Interviewer: The target is a SnoaL-like domain-containing protein from Streptosporangiaceae.

Target sequence: MDANSQGAAELLEALMRTAARFSEMGRSVSRDFFPHVRVEPVSDLAGPAVRLGAALALPGHDLVFETAVAVADGTFSVRGDLVLDGEEQILVLPSVETADPVACAAMLDRYVDELTTPARWHVQRLIESCEADY

Starting minibinder sequence: YDAKAMLKKYGLKDPEDIEAGDRIANSPDFQIIYKFFVKYPISFGDSQEEAEKLAAEQVILYLVKKIKKARNQ

Designer: Every structure and binding change we discuss is computed, and none is confirmed by measurement.

Interviewer: The first substitution is F30->M, in the binder's third helix, where phenylalanine rests against target M16. Where does the variant stand relative to the start?

Designer: Ahead in predicted binding, so it becomes the baseline. Methionine keeps the contact with target M16, while binder D29 reaches target A19 and binder F36 reaches target F76. A flexible side chain may let the helix settle more comfortably.

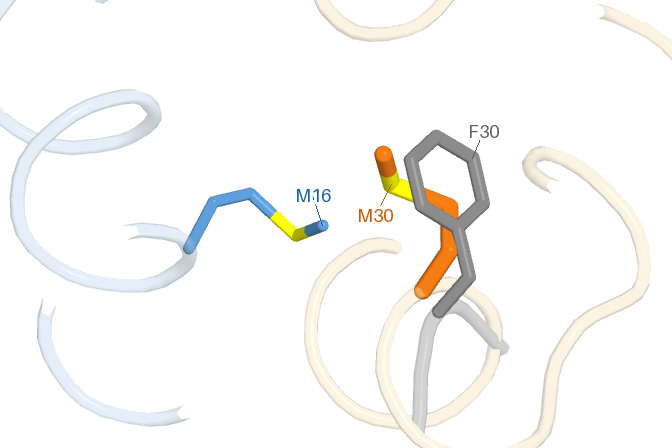
F30->M beside target M16, with the old side chain gray, the new one orange and target residues blue. These views use one predicted model apiece and draw its polar contacts as dashes; the text counts only contacts that most of the models share.

Interviewer: Next come F37->D and S43->D. Binder F37 touches target A8, L11, L12 and L15, and binder S43 touches target A72. What is the pair likely to do to binding?

Designer: Likely diminish it greatly, so the baseline stays. No reliable bound arrangement emerges. Burying a carboxylate among leucines is probably costly, but either aspartate could be responsible.

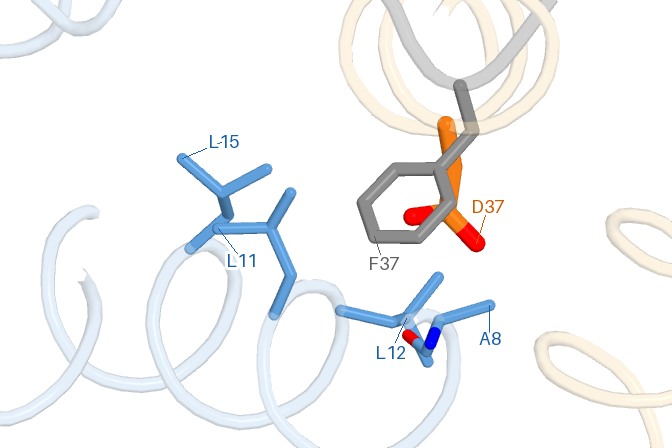
F37->D with target A8, L11, L12 and L15.

Interviewer: Now F37->L changes that same phenylalanine, alongside D46->V in a binder loop with no lasting target contact. Do they compromise recognition?

Designer: No, predicted recognition improves, and both carry forward. Binder L37 touches only target L12, and V46 stays out of contact. Binder I32, F36 and K39 gain contacts with target S43, L45 and P48, respectively. Leucine may give the helix room to adjust, though its effect isn't isolated.

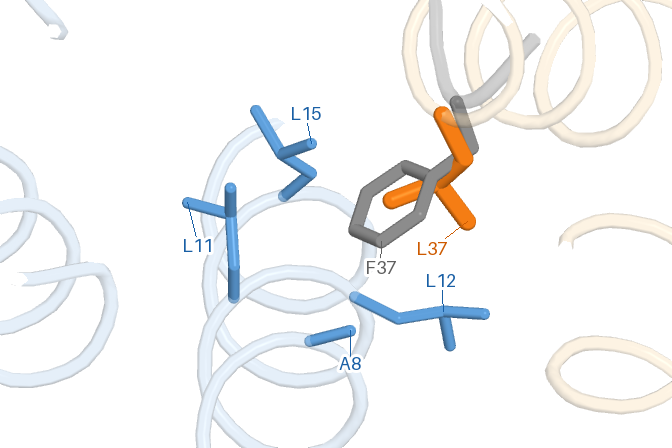
F37->L with target A8, L11, L12 and L15.

Interviewer: Binder S43 lies against target A72 and D73 and hydrogen-bonds to the backbone of G74. Where does S43->E stand against the baseline?

Designer: Far behind in the prediction, so serine stays. Glutamate bonds to the backbone of target D73, but loses the G74 bonds and sits near D73's negative charge. Repulsion and a poorer fit to the loop are plausible causes.

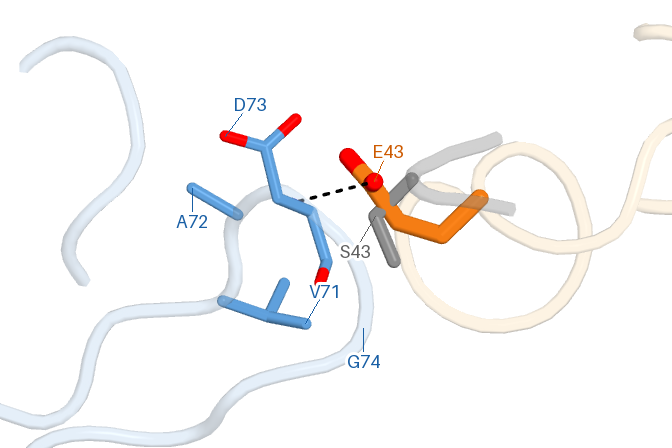
S43->E with target V71, A72, D73 and G74.

Interviewer: Binder M30 touches target M16, and binder L37 touches target L12. What are M30->Y and L37->F likely to do to binding?

Designer: Likely diminish it sharply, and neither is kept. Tyrosine still meets target M16, and phenylalanine covers target A8, L11 and L12. However, binder F36 and K39 both lose target L45. The rings may shift the helix, although I can't divide the blame between them.

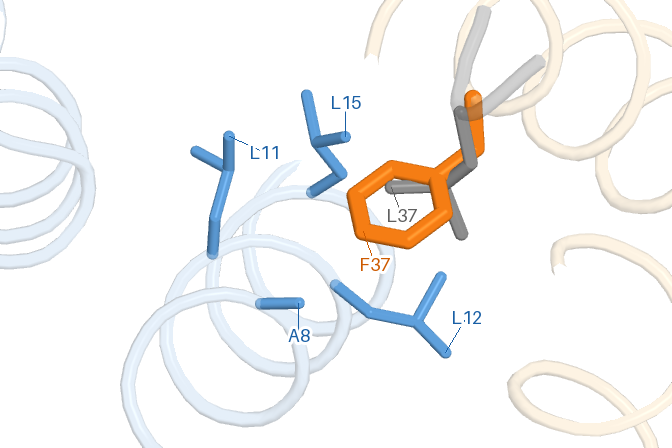
L37->F with target A8, L11, L12 and L15.

Interviewer: Binder K39 lies along target L45 and P48, while Y62, in the binder's fourth helix, covers target L12, E13 and M16. Do K39->R and Y62->H compromise recognition?

Designer: Yes, severely in the prediction, so both are dropped. Arginine adds hydrogen bonds to the target backbone at G47 and P48. Histidine bonds to target E13 but leaves M16, and binder K65 loses its salt bridge to target E13. The new polar contacts may not repay those losses, since they compete with water.

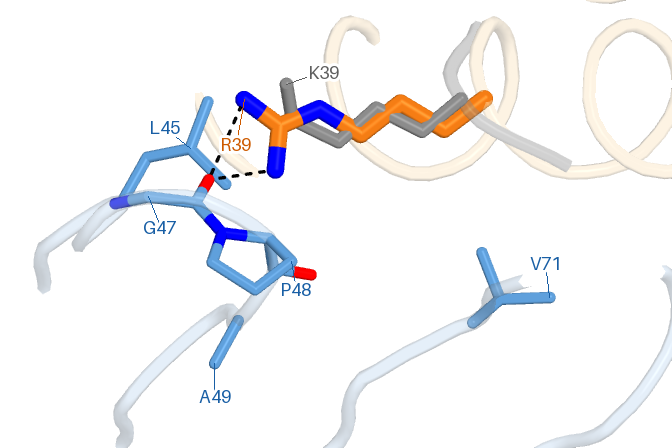
K39->R with target L45, G47, P48, A49 and V71.

Interviewer: Binder D29, in the third helix, hydrogen-bonds to the target's S43. Where does D29->L stand?

Designer: Ahead in predicted binding, making it the new baseline. Leucine gives up the hydrogen bond and settles against target M16 and A19. Covering that nonpolar patch probably pays better than holding a charged group partly out of water.

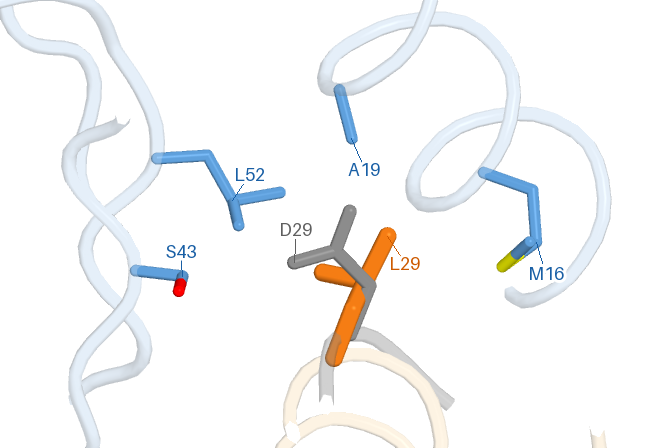
D29->L with target M16, A19, S43 and L52.

Interviewer: Binder I32 rests on the target strand at S43 and D44. What's I32->K likely to do to binding?

Designer: Likely weaken it greatly, so isoleucine remains. Lysine moves over to target L45 and V50, while binder K35, F36 and K39 all lose their contact with that leucine. It seems to displace its neighbours and bring charge to a hydrophobic surface.

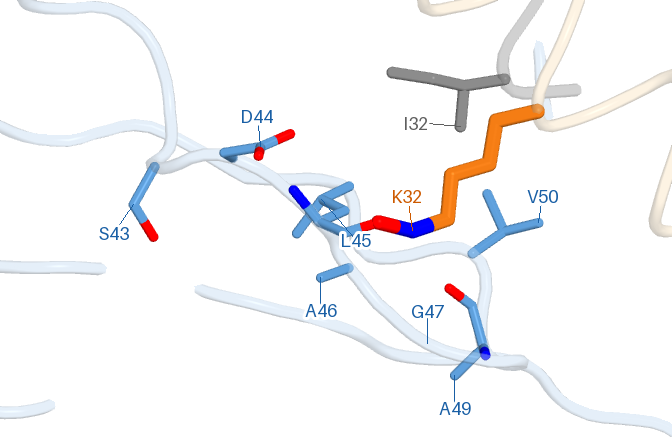
I32->K with target residues including S43, D44, L45 and V50.

Interviewer: S43->E comes up on the baseline that now carries L29. The binder's serine still meets target A72, D73 and G74. Does it compromise recognition here?

Designer: Yes, predicted recognition suffers, though less dramatically than before, and the baseline holds. Glutamate again loses the bonds to target G74 and approaches D73. Seeing this in both backgrounds supports the inference that an acid suits this loop poorly.

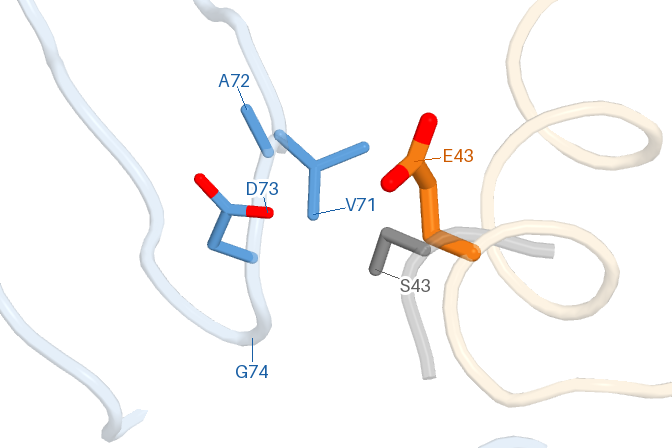
S43->E beside target V71, A72, D73 and G74.

Interviewer: Binder K39 touches target L45 and P48 and now bonds to the backbone of G47. Where does K39->T stand?

Designer: Behind the baseline, as computed, so it isn't kept. Threonine only grazes target V71, and binder F36 loses target L45 and F76. Threonine is probably too short to reach the target loop around P48.

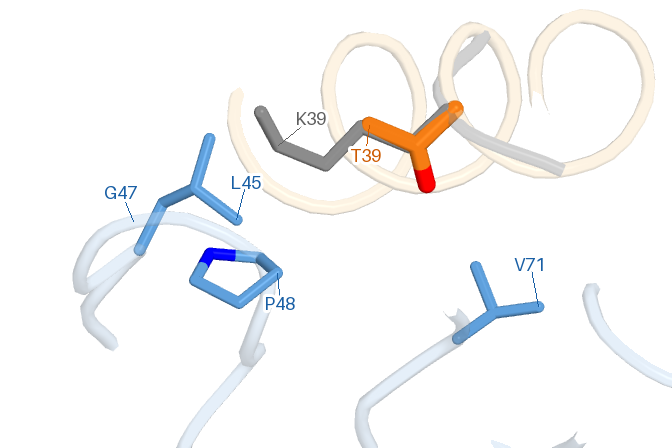
K39->T with target L45, G47, P48 and V71.

Interviewer: Binder F36 sits among target L15, L45, V50, V69, A70, V71 and F76. What's F36->R likely to do to binding?

Designer: Likely diminish it drastically, and phenylalanine stays. The variant has no dependable placement on the target, so I can't describe new contacts. Presumably this hydrophobic pocket offers little to compensate for burying arginine's charge.

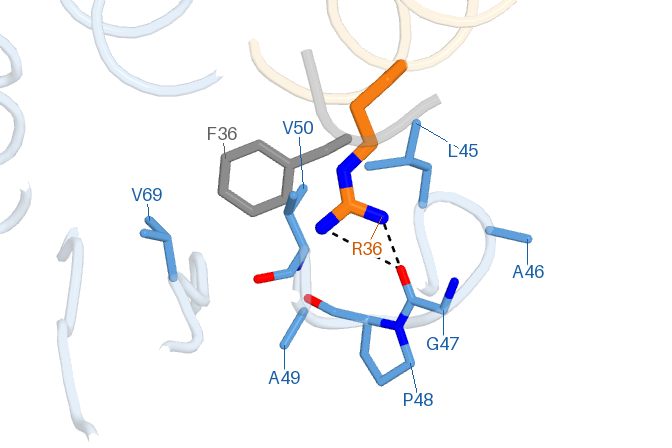
F36->R with target residues including L45, P48, V50 and V69.

Interviewer: F36->Y changes the same pocket residue, together with K35->Q, where the binder's lysine touches target L45. Do they compromise recognition?

Designer: Yes, predicted recognition falls steeply, and neither carries forward. Glutamine keeps target L45. Tyrosine stays in the pocket and bonds to the backbone of target V69, but loses A70 and F76. Accommodating its hydroxyl may shift the ring unfavorably, though the glutamine could contribute too.

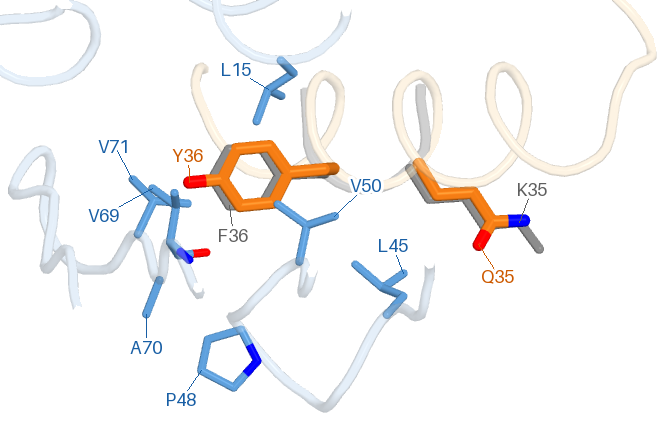
F36->Y and K35->Q with target residues including L15, L45, V50, V69 and V71.

Interviewer: Binder F44 only brushes target G74. Where does F44->T stand?

Designer: About level in predicted binding, so the baseline is unchanged. Threonine makes similarly faint contact with target G74, which suggests the ring contributes little in this background.

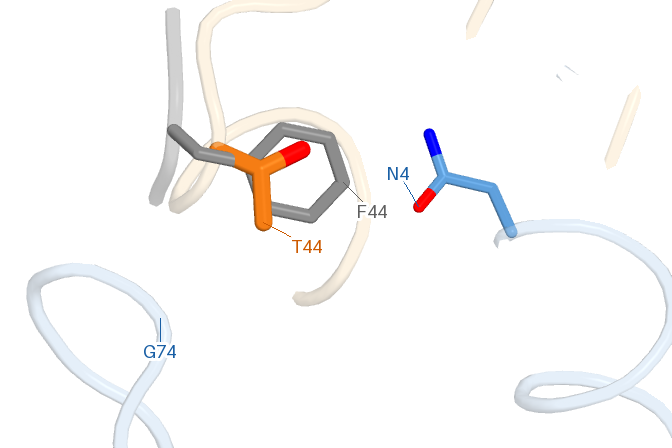
F44->T with target N4 and G74.

Interviewer: Back to binder S43, tucked against target A72, D73 and G74. What's S43->Y likely to do to binding?

Designer: Likely diminish it, so serine is retained. Tyrosine finds no stable contact, and the bonds to target G74 disappear. Since tyrosine is uncharged, repulsion can't be the whole story here. The loop probably favors a small hydrogen-bonding residue.

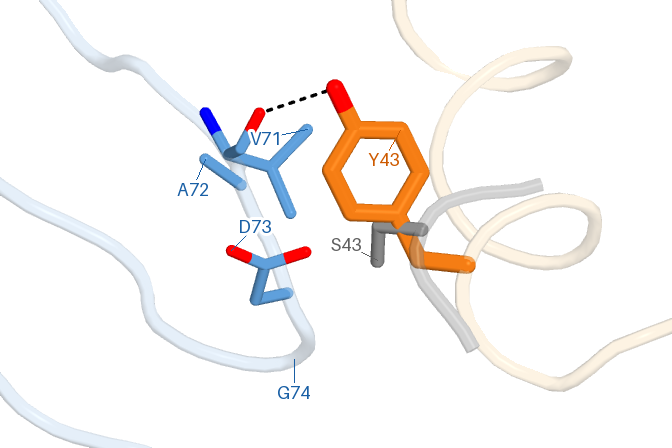
S43->Y with target V71, A72, D73 and G74.

Interviewer: Binder L29 covers target M16 and A19, and binder M30 also meets that methionine. Do L29->V and M30->R compromise recognition?

Designer: Yes, the predicted loss is large, and both are discarded. The modelling can't place this variant with confidence. Shortening one side chain and charging the other may spoil the nonpolar cover over target M16, but their separate effects are unknown.

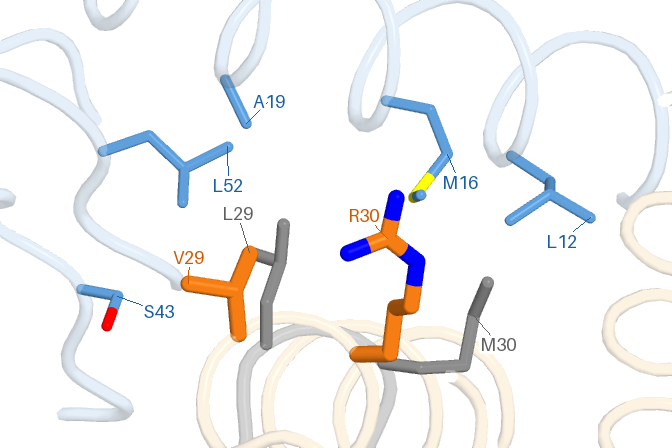
L29->V and M30->R with target L12, M16, A19, S43 and L52.

Interviewer: V59, in the binder's fourth helix, makes only glancing contact with target L12. Where does V59->L stand?

Designer: Far behind in the prediction, so valine stays. Leucine also just skims target L12. Binder F36 loses target F76, and binder Q58 loses its bond to the backbone of target A9, while binder Y40 gains contacts. These changes don't clearly explain so large a drop.

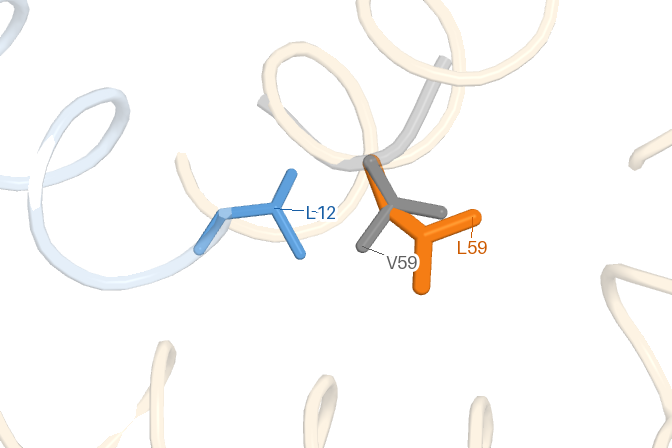
V59->L with target L12.

Interviewer: What's F36->V likely to do to binding? The binder's ring currently spans the pocket from target L15 and V50 to V69, V71 and F76.

Designer: Likely diminish it greatly, leaving the baseline in place. Valine reaches only target L15 and V50. Together with the arginine and tyrosine variants, this suggests the pocket needs a side chain that is both large and nonpolar.

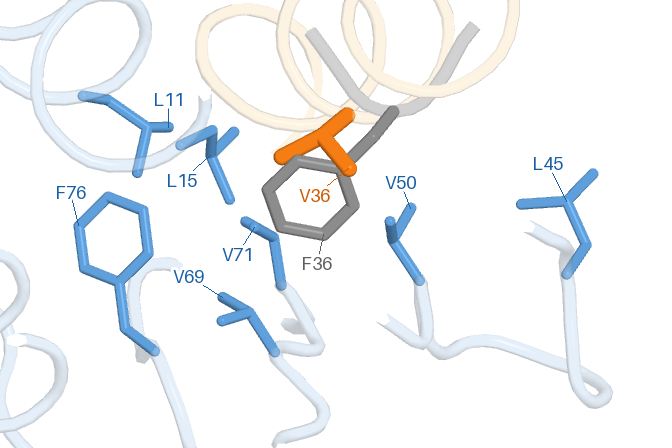
F36->V with target L11, L15, L45, V50, V69, V71 and F76.

Interviewer: This round pairs K39->L with L54->I. Binder K39 contacts target L45, G47 and P48, while L54, in the binder's fourth helix, has no consistent target partner. Is recognition compromised?

Designer: No, it is predicted to improve, and both join the baseline. Binder L39 keeps target P48 without the G47 hydrogen bond, and binder I54 reaches target N4. Binder M30, I32 and L37 pick up target L12, L45 and A8, respectively, though some other contacts go. The binder may sit better overall, but neither substitution can take the credit alone.

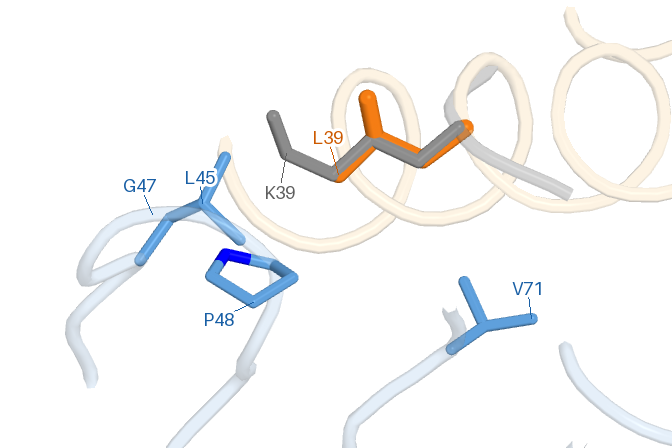
K39->L with target L45, G47, P48 and V71.

Interviewer: Binder Y40 lies against target N4, G7, A8, L11 and F76. Where does Y40->M stand?

Designer: Behind in predicted binding, so tyrosine stays. Methionine holds target A8, L11 and F76 but loses N4 and G7. The broad ring probably covers this surface better than a slender chain.

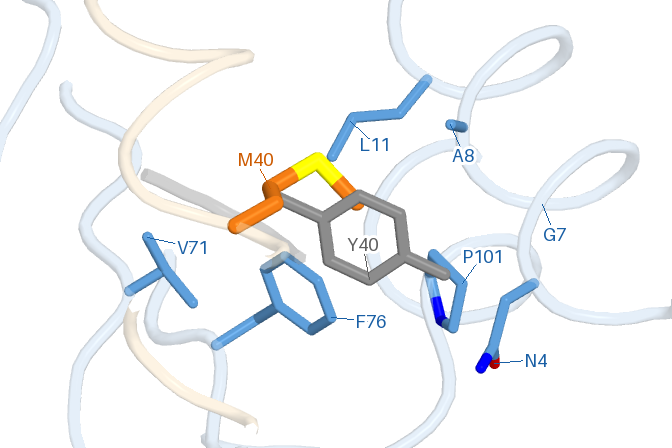
Y40->M with target residues including N4, G7, A8, L11 and F76.

Interviewer: Which design comes out best overall?

Designer: The one carrying D29->L, F30->M, F37->L, K39->L, D46->V and L54->I. Its predicted binding is far better than the start's, and its interface is modelled with confidence.

Final sequence: YDAKAMLKKYGLKDPEDIEAGDRIANSPLMQIIYKFLVLYPISFGVSQEEAEKIAAEQVILYLVKKIKKARNQ

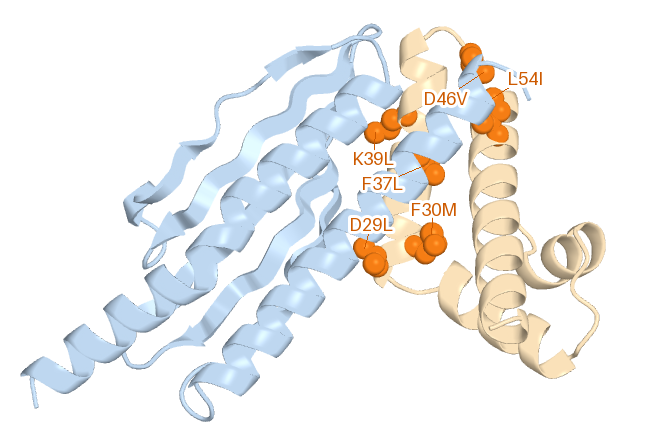
The whole final complex, with the target pale blue, the binder pale orange and side chains that differ from the start as orange spheres.

Interviewer: So what does this target want from a binder?

Designer: The predictions favor a largely nonpolar face on the binder's third helix, centred on F36 in the pocket lined by target L15, L45, V50, V69 and V71. Around it, they favor leucine at binder position 29 and methionine at 30 over target M16, isoleucine at 32 against the target strand, and tyrosine at 40 across target A8, L11 and F76. Leucines at binder positions 37 and 39 also appear suitable, though each arrives with another substitution.

At the edge, the predictions favor a small serine at binder position 43, bonding to the target backbone at G74. The fourth helix adds support, with binder Y62 over target L12, E13 and M16, and binder K65 paired with target E13.

They argue against charge at binder positions 32 and 36, a small side chain at 36, threonine at 39, acidic or bulky residues at 43, and leucine at 59. Paired substitutions also cast doubt on charge at 30 or 37. Throughout, the predictions tend to favor well-fitted nonpolar contact over extra hydrogen bonds that come at its expense.